Substitutions in a nanobody designed against TonB

The target is the energy transducer TonB from Pedobacter frigoris.

Target sequence: MDAQRDSASGKVVLSFFVDADGTVDDVKVERGVYPSLDQEAVRVVQASRGWIPGKQRGVPVRVKYNIPISFNLHR

Starting nanobody sequence: QVQLVESGGGSAQPGGSLRLSCAVSGSISRINSVGWFRQAPGKQRELVARIFKFIGFTNYADSVKGRFTISRDNGWNTVYLQSNSLKPEDSAVYYCNVVKLIPGTVDSEDYWGQGTQVTVSS

Co-folded model of the target and the binder:
């Protein structure tokens, strides 16, 4: 079952890195809501593609993100 | 089962603006991100901008930073590319791309629109 079928909403705070090649790694739950929503948030970030890496003076670099992931099932 | 229709292309003068729209029909629930790509004749398709639905983050190619803005309506039924300070090198067919998650996996599917032509006079 996914978070949509649980009618869940809330903000799961994750940390993760986007590497110089645009890949995502080291996804961690910093502030959870409940297990099924937390797992879905991690999966969404782990499955994300098409990141343009952060750059320092034009050079791609590994960047850490620490952001809330919002789920809203009525949308 | 997502269908994408781009609109808003056309001709512009250098320095002008166009607002591209991507109408998204079908289920939006598993959309992970929406991107705009472009392809000029004889060139490879390139990513211009991407907005991540759940993550709430946007990325831009260096060639358009500060000039183009990706946005969306509250329902994710339409995604926009506001294209300002247009240059002849922005001339291309612009494509909307949706990435949907495959449920229960880290895999995804790509969906593409038919494209809309942008022509900036030289």
């Amino acid at each position: 079952m996914d978070a949509q079928r649980d009618s869940a909403s809330g903000k799961v705070v994750l940390s993760f890195f986007v590497d110089a090649d645009g890949t995502v790694d080291d996804v961690k739950v910093e502030r959870g809501v409940y297990p099924s929503l937390d797992q879905e948030a991690v999966r969404v970030v782990q499955a994300s593609r098409g990141w343009i890496p952060g750059k320092q003076r034009g050079v791609p670099v590994r960047v850490k993100y620490n952001i809330p992931i919002s789920f809203n099932l009525h949308r | 089962q997502v269908q994408l229709v781009e609109s808003g292309g056309g001709s512009a003068q250098p320095g002008g603006s166009l607002r591209l729209s991507c109408a998204v029909s079908g289920s939006i629930s598993r959309i992970n991100s929406v991107g705009w790509f472009r392809q000029a004749p004889g060139k490879q398709r390139e990513l211009v901008a991407r907005i991540f639905k759940f993550i709430g983050f946007t990325n831009y190619a260096d060639s358009v930073k500060g000039r183009f803005t990706i946005s969306r309506d509250n329902g994710w039924n339409t995604v926009y590319l506001q294209s300002n300070s247009l240059k002849p090198e922005d001339s291309a067919v612009y494509y909307c791309n949706v990435v949907k998650l495959i449920p229960g996996t880290v895999d995804s599917e790509d969906y593409w629109g038919q494209g809309t032509q942008v022509t900036v006079s030289s």

Nothing here is measured in a lab: the structures and the effect of each change are computed predictions.

The first step makes one substitution in the binder, F52N (residues are numbered sequentially along each chain). F52, in CDR2, rests against the target's S48, R49 and W51. The predicted outcome for binding is a large decline from the starting design. The variant cannot be placed reliably on the target, probably because a small, polar asparagine cannot cover the surface that the aromatic ring does.

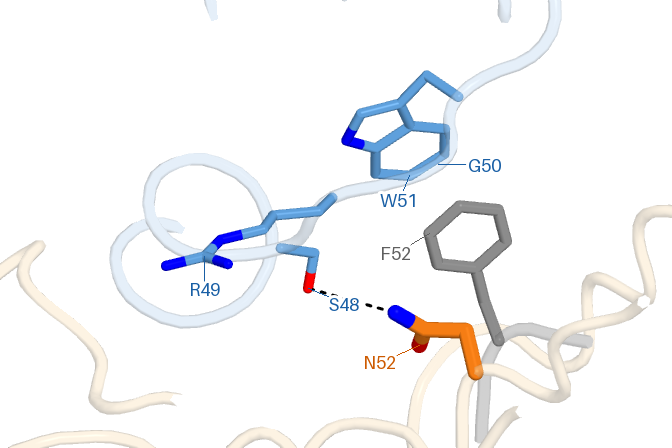
F52N is shown beside target S48, R49, G50 and W51, with the old side chain gray, the new one orange and the target's residues blue. Dashes in these pictures mark polar contacts in a single prediction; some don't hold up in repeat predictions, and the text doesn't count them.

Next comes N59Y, also in CDR2. N59 touches target W51 and I52 and hydrogen bonds to the backbone of I52. After this substitution, the binder is expected to show a large loss in affinity. No dependable binding mode emerges. A backbone hydrogen bond demands a precise distance, and tyrosine is likely too long to take the amide's place.

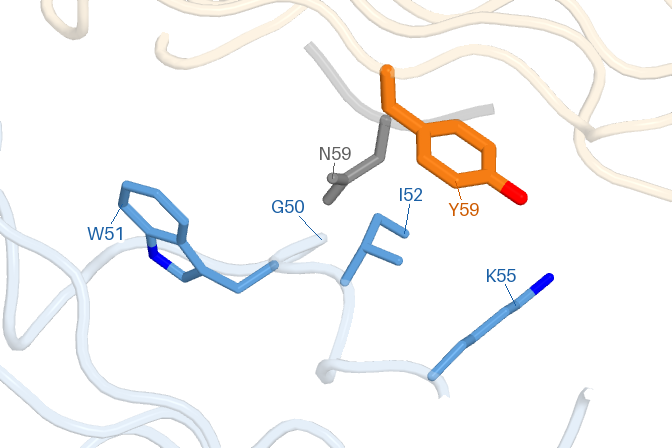
N59Y is shown with target G50, W51, I52 and K55.

In R30S + F52Y + I55L + G104A, the binder's F52 changes along with its CDR2 neighbor I55, which nestles among target V45, W51, I67 and I69. R30 in CDR1 has no lasting contact, and G104 in CDR3 only grazes target R43. Predicted binding moves downward. Y52 keeps the ring's contacts and adds hydrogen bonds to the target backbone at R49 and W51, while L55 trades target V45 and I67 for V44. That altered fit may outweigh the new bonds, though no substitution is isolated.

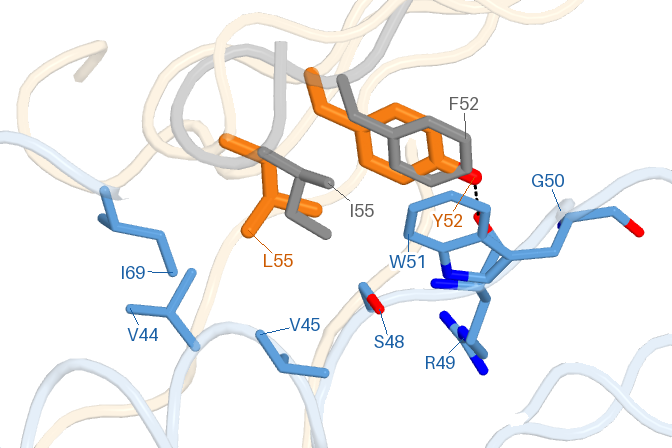
I55L and F52Y are shown with target V44, V45, R49, W51 and I69.

The binder then receives N32Q + S33V + L101D + I102V. In CDR1, N32 hydrogen bonds to the backbone of target V44 and touches S48, while S33 brushes target R49. In CDR3, L101 lightly meets target R43, V44 and A47, and I102 just reaches R43. The computed outcome is a steep decline, with no credible placement. The longer glutamine may break the backbone bond, but any of the four could contribute.

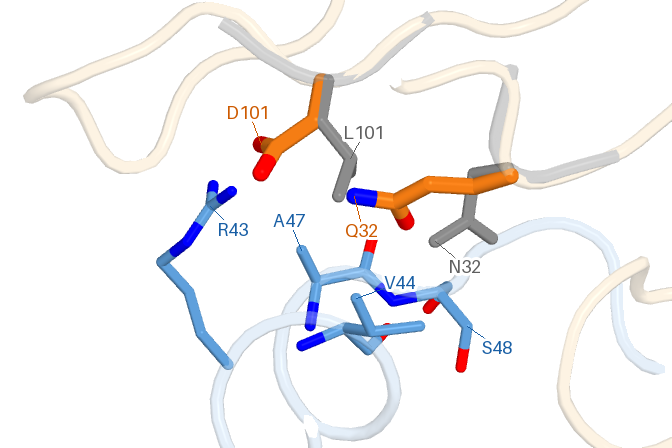
N32Q and L101D are laid onto the earlier design's pose, near target R43, V44, A47 and S48.

I28G + F52T + I102V + P103A replaces the ring that lies on target S48, R49 and W51. It also alters the binder's I28, without a stable contact in CDR1, and I102 and P103, which skim target R43. Afterward, the binder is predicted to lose much of its affinity, and its position on the target is uncertain. Given F52N, losing the ring is the likeliest cause, although the other changes may add to it.

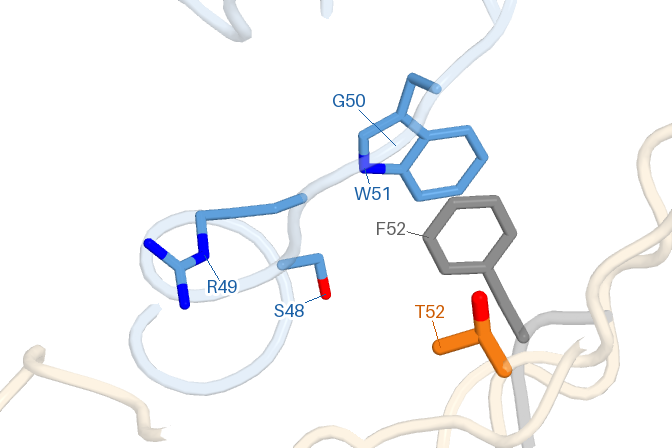
F52T is shown with target S48, R49, G50 and W51.

I28L + S29R + R30Y + P103A changes three CDR1 residues with no persistent contact, plus the CDR3 proline at the edge of target R43. Modelled binding moves neither up nor down to any real degree, so the starting design stays. None of the new residues engages the target steadily, though binder L101 now leans on target A47. These peripheral positions seem to tolerate quite different side chains.

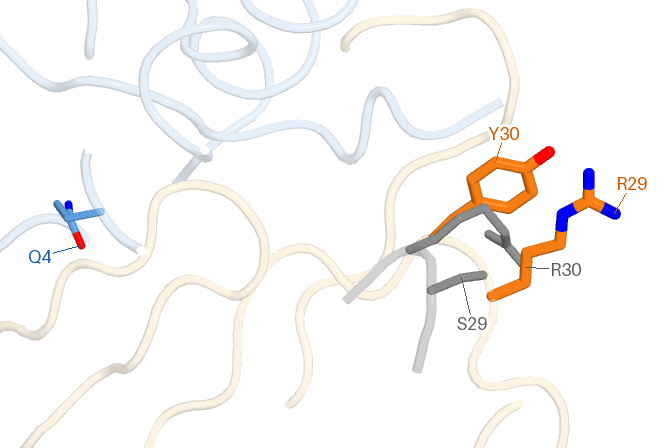
R30Y and S29R are shown with target Q4.

A single change follows, R30G, removing a CDR1 side chain that has no regular partner on the target. The predicted outcome is an improvement, and this becomes the best design so far. G30 makes no lasting contact either. Binder L101 settles on target A47, but it does so in the previous step without benefit, so the contacts do not explain the gain.

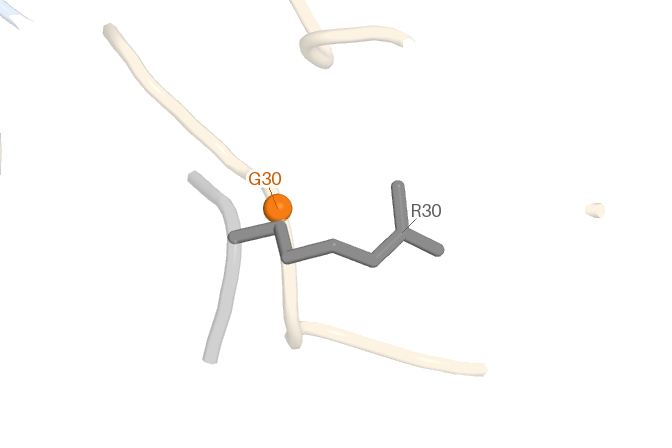
R30G is shown, with no target residue near enough to be drawn.

With R30G carried forward, F52L puts an aliphatic side chain where the ring meets target S48, R49 and W51. After it, the binder is expected to show a large loss in affinity relative to the best design so far. No reliable complex is obtained. Since leucine is also nonpolar, hydrophobicity alone appears insufficient here, and the ring's breadth and flatness probably matter.

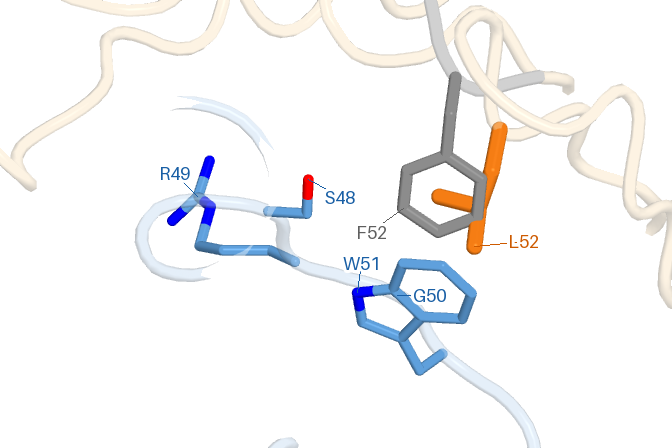
F52L is shown with target S48, R49, G50 and W51.

R50I + I55L + G104N + V106I spans two binder loops. In CDR2, R50 lies on target G50, and I55 on target V45, W51, I67 and I69. In CDR3, G104 brushes target R43 and V106 touches target A47. Computed binding moves downward. I106 adds target Q46, but I50 makes only glancing contact and L55 again swaps target I67 for V44. Binder N32 and N59 also lose their hydrogen bonds to the target backbone, suggesting that the combination unsettles the wider interface.

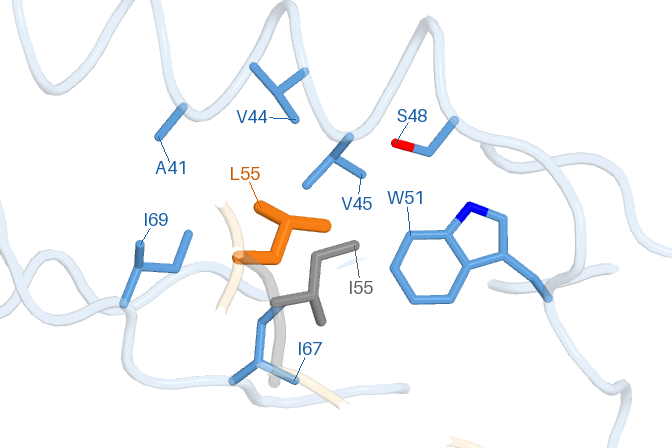
I55L is shown with target V44, V45, W51, I67 and I69.

The next change is F54V, at a CDR2 residue that contacts target V44 and F71. The predicted outcome is an improvement, and F54V joins R30G in the best design so far. V54 keeps target V44 and gives up F71, while binder I55 now reaches V44 too. A smaller side chain may let this part of the loop sit more snugly against the target's helix.

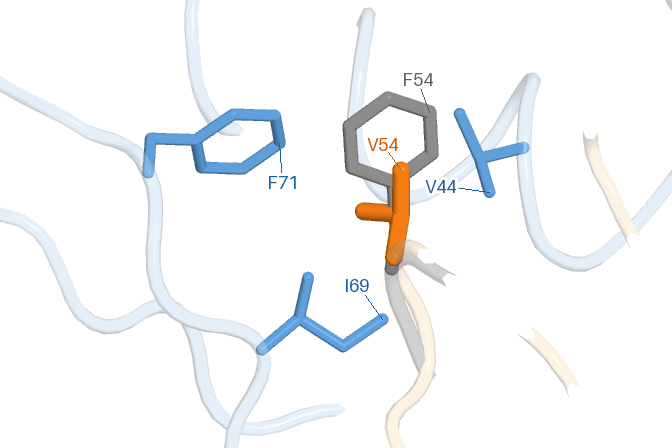
F54V is shown with target V44, I69 and F71.

I55F enlarges the neighboring binder residue, which now sits among target V44, V45, W51 and I67. After this substitution, the binder shows a large predicted loss in affinity and has no well-defined position on the target. The space between the target's helix and strand is probably too tight for a rigid ring.

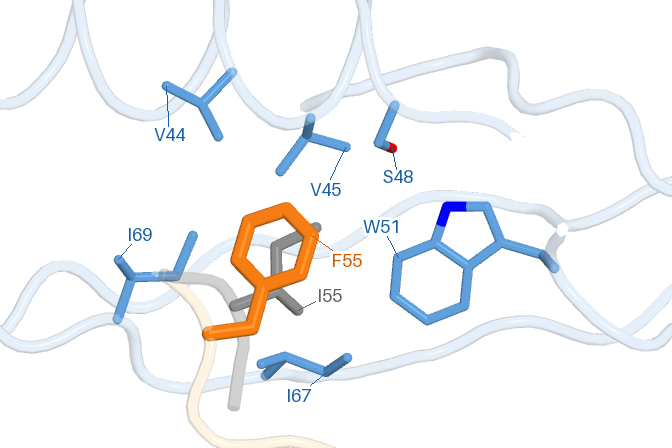
I55F is shown with target V44, V45, W51, I67 and I69.

I55V shortens the same isoleucine by one carbon, in the same cluster of target side chains. Modelled binding moves sharply downward. V55 still touches target W51 and I67 but no longer reaches V44 or V45 on the helix. Isoleucine seems to bridge the two sides of this hydrophobic pocket, and valine falls short.

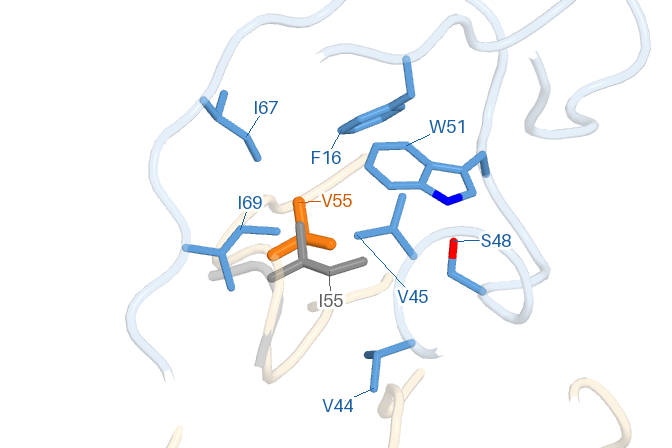
I55V is shown with target F16, V44, V45, W51 and I67.

Another change, F52K, puts a flexible, charged chain in place of the ring on target S48, R49 and W51. The expected outcome for binding is a large decline. K52 touches target S48 and W51 and hydrogen bonds to the backbone of R49 and G50, but binder N32 and R50 lose their own bonds to the target backbone. New polar contacts apparently cannot repay the loss of the ring and the disturbance around it.

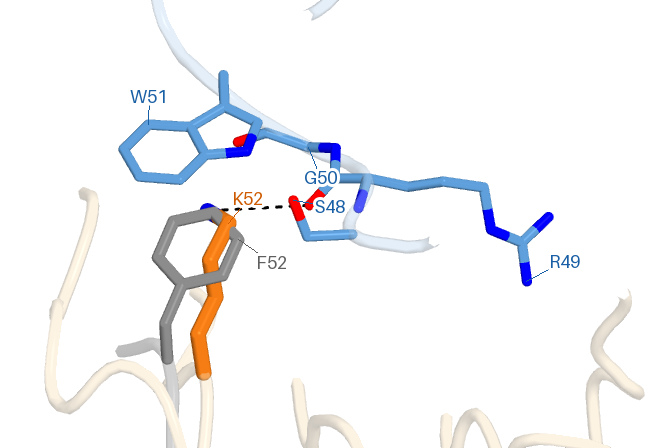
F52K is shown with target S48, R49, G50 and W51.

I55W brings the largest side chain to the binder position enclosed by target V44, V45, W51 and I67. After it, the binder is predicted to suffer a large loss in affinity. No trustworthy arrangement of the pair is found. As with phenylalanine, crowding is the likely reason.

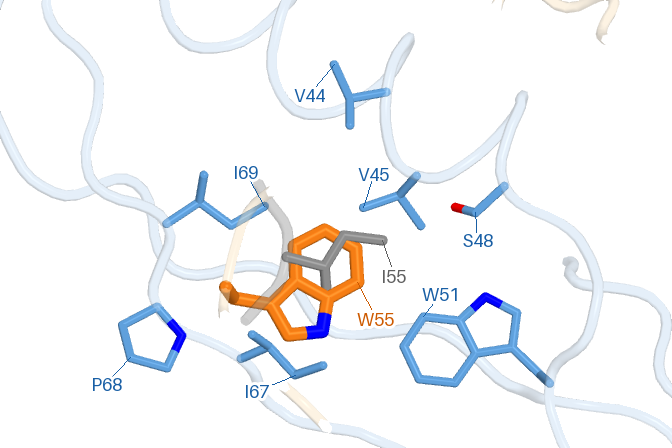
I55W is shown with target V44, V45, W51, I67 and I69.

N32G + F52L + I55L + S108K involves all three CDRs. Binder N32 bonds to the backbone of target V44, binder F52 and I55 both press on target W51 and nearby residues, and binder S108 hydrogen bonds to target R49. Computed binding moves far downward, leaving no convincing complex. F52L is damaging enough alone, and a lysine near the positive target R49 may add repulsion.

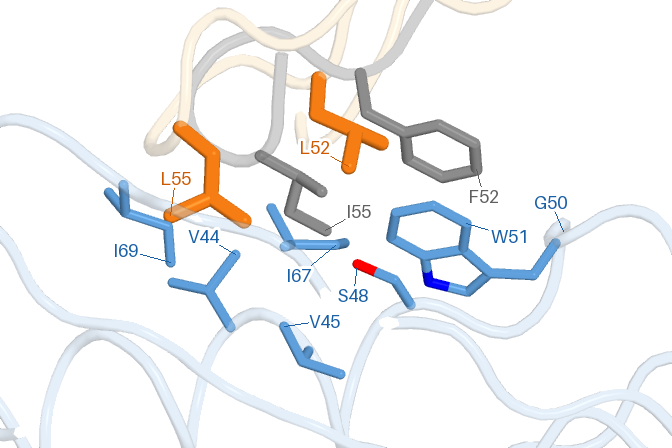
I55L and F52L are shown with target V44, V45, S48, W51 and I67.

The change G104S adds a small polar side chain where CDR3 grazes target R43. The predicted outcome is essentially no change, and the substitution is not kept. S104 is just as marginal a contact, although binder V54 now touches target F71. There seems to be room for serine here, but little for it to do.

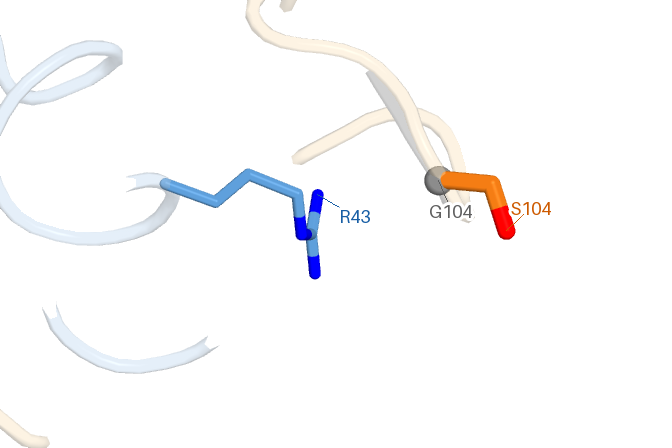
G104S is shown with target R43.

V54I + F57V + L101D + G104D alters CDR2 and CDR3. Binder V54 rests on target V44, F57 on target W51, Y65 and I67, and L101 on target V44 and A47, while G104 skims target R43. After these substitutions, the binder is expected to show a gain in affinity over the best design so far, and all four are kept. I54 reaches target F71 as well as V44, V57 retains target W51 and Y65, and D101 forms a salt bridge with target R43, which D104 only brushes. Elsewhere in CDR3, V106 shifts from target A47 to Q46, V99 leaves target R49, and I102 loses a backbone hydrogen bond to target R43. The charge pairing and revised packing plausibly outweigh those losses, but credit cannot be assigned. L101D also belongs to an earlier set that fares badly, a reminder that a group's result is no verdict on each member.

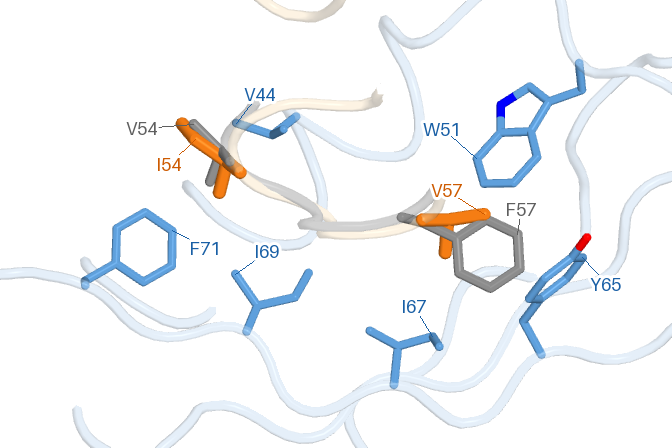
F57V and V54I are shown with target V44, W51, Y65, I67 and F71.

The best design overall carries R30G + F54I + F57V + L101D + G104D. It is predicted to bind far better than the start, and its interface is modelled with confidence.

Final nanobody sequence: QVQLVESGGGSAQPGGSLRLSCAVSGSISGINSVGWFRQAPGKQRELVARIFKIIGVTNYADSVKGRFTISRDNGWNTVYLQSNSLKPEDSAVYYCNVVKDIPDTVDSEDYWGQGTQVTVSS

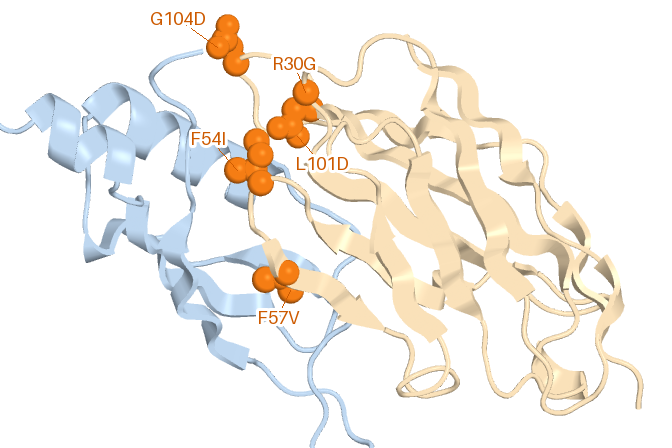
The whole final complex is shown with the target pale blue, the binder pale orange and the side chains that differ from the start as orange spheres.

Against this target, the predictions favor a binder whose CDR2 closely fits the hydrophobic surface around target W51, V44 and V45. They favor phenylalanine at binder position 52 and isoleucine at 55. Position 54 does well with a smaller branched side chain, valine or isoleucine, and valine is accommodated at 57 in the final combination.

Around that core, the favored binder keeps N32, R50 and N59 for hydrogen bonds to the target backbone at V44, G50 and I52. It meets the target's positive R43, R49 and K55 with its own D101, D110 and framework D62, respectively, though none of these pairings is tested alone. Glycine is favored at binder position 30, for reasons the contacts leave open.

The predictions argue against nonaromatic residues at binder position 52, against valine or a bulky ring at 55, and against tyrosine at 59. Tyrosine at 52 and leucine at 55 appear only in losing combinations, so they remain suspect. Extra hydrogen bonds do not appear to help when they come at the expense of the core's fit.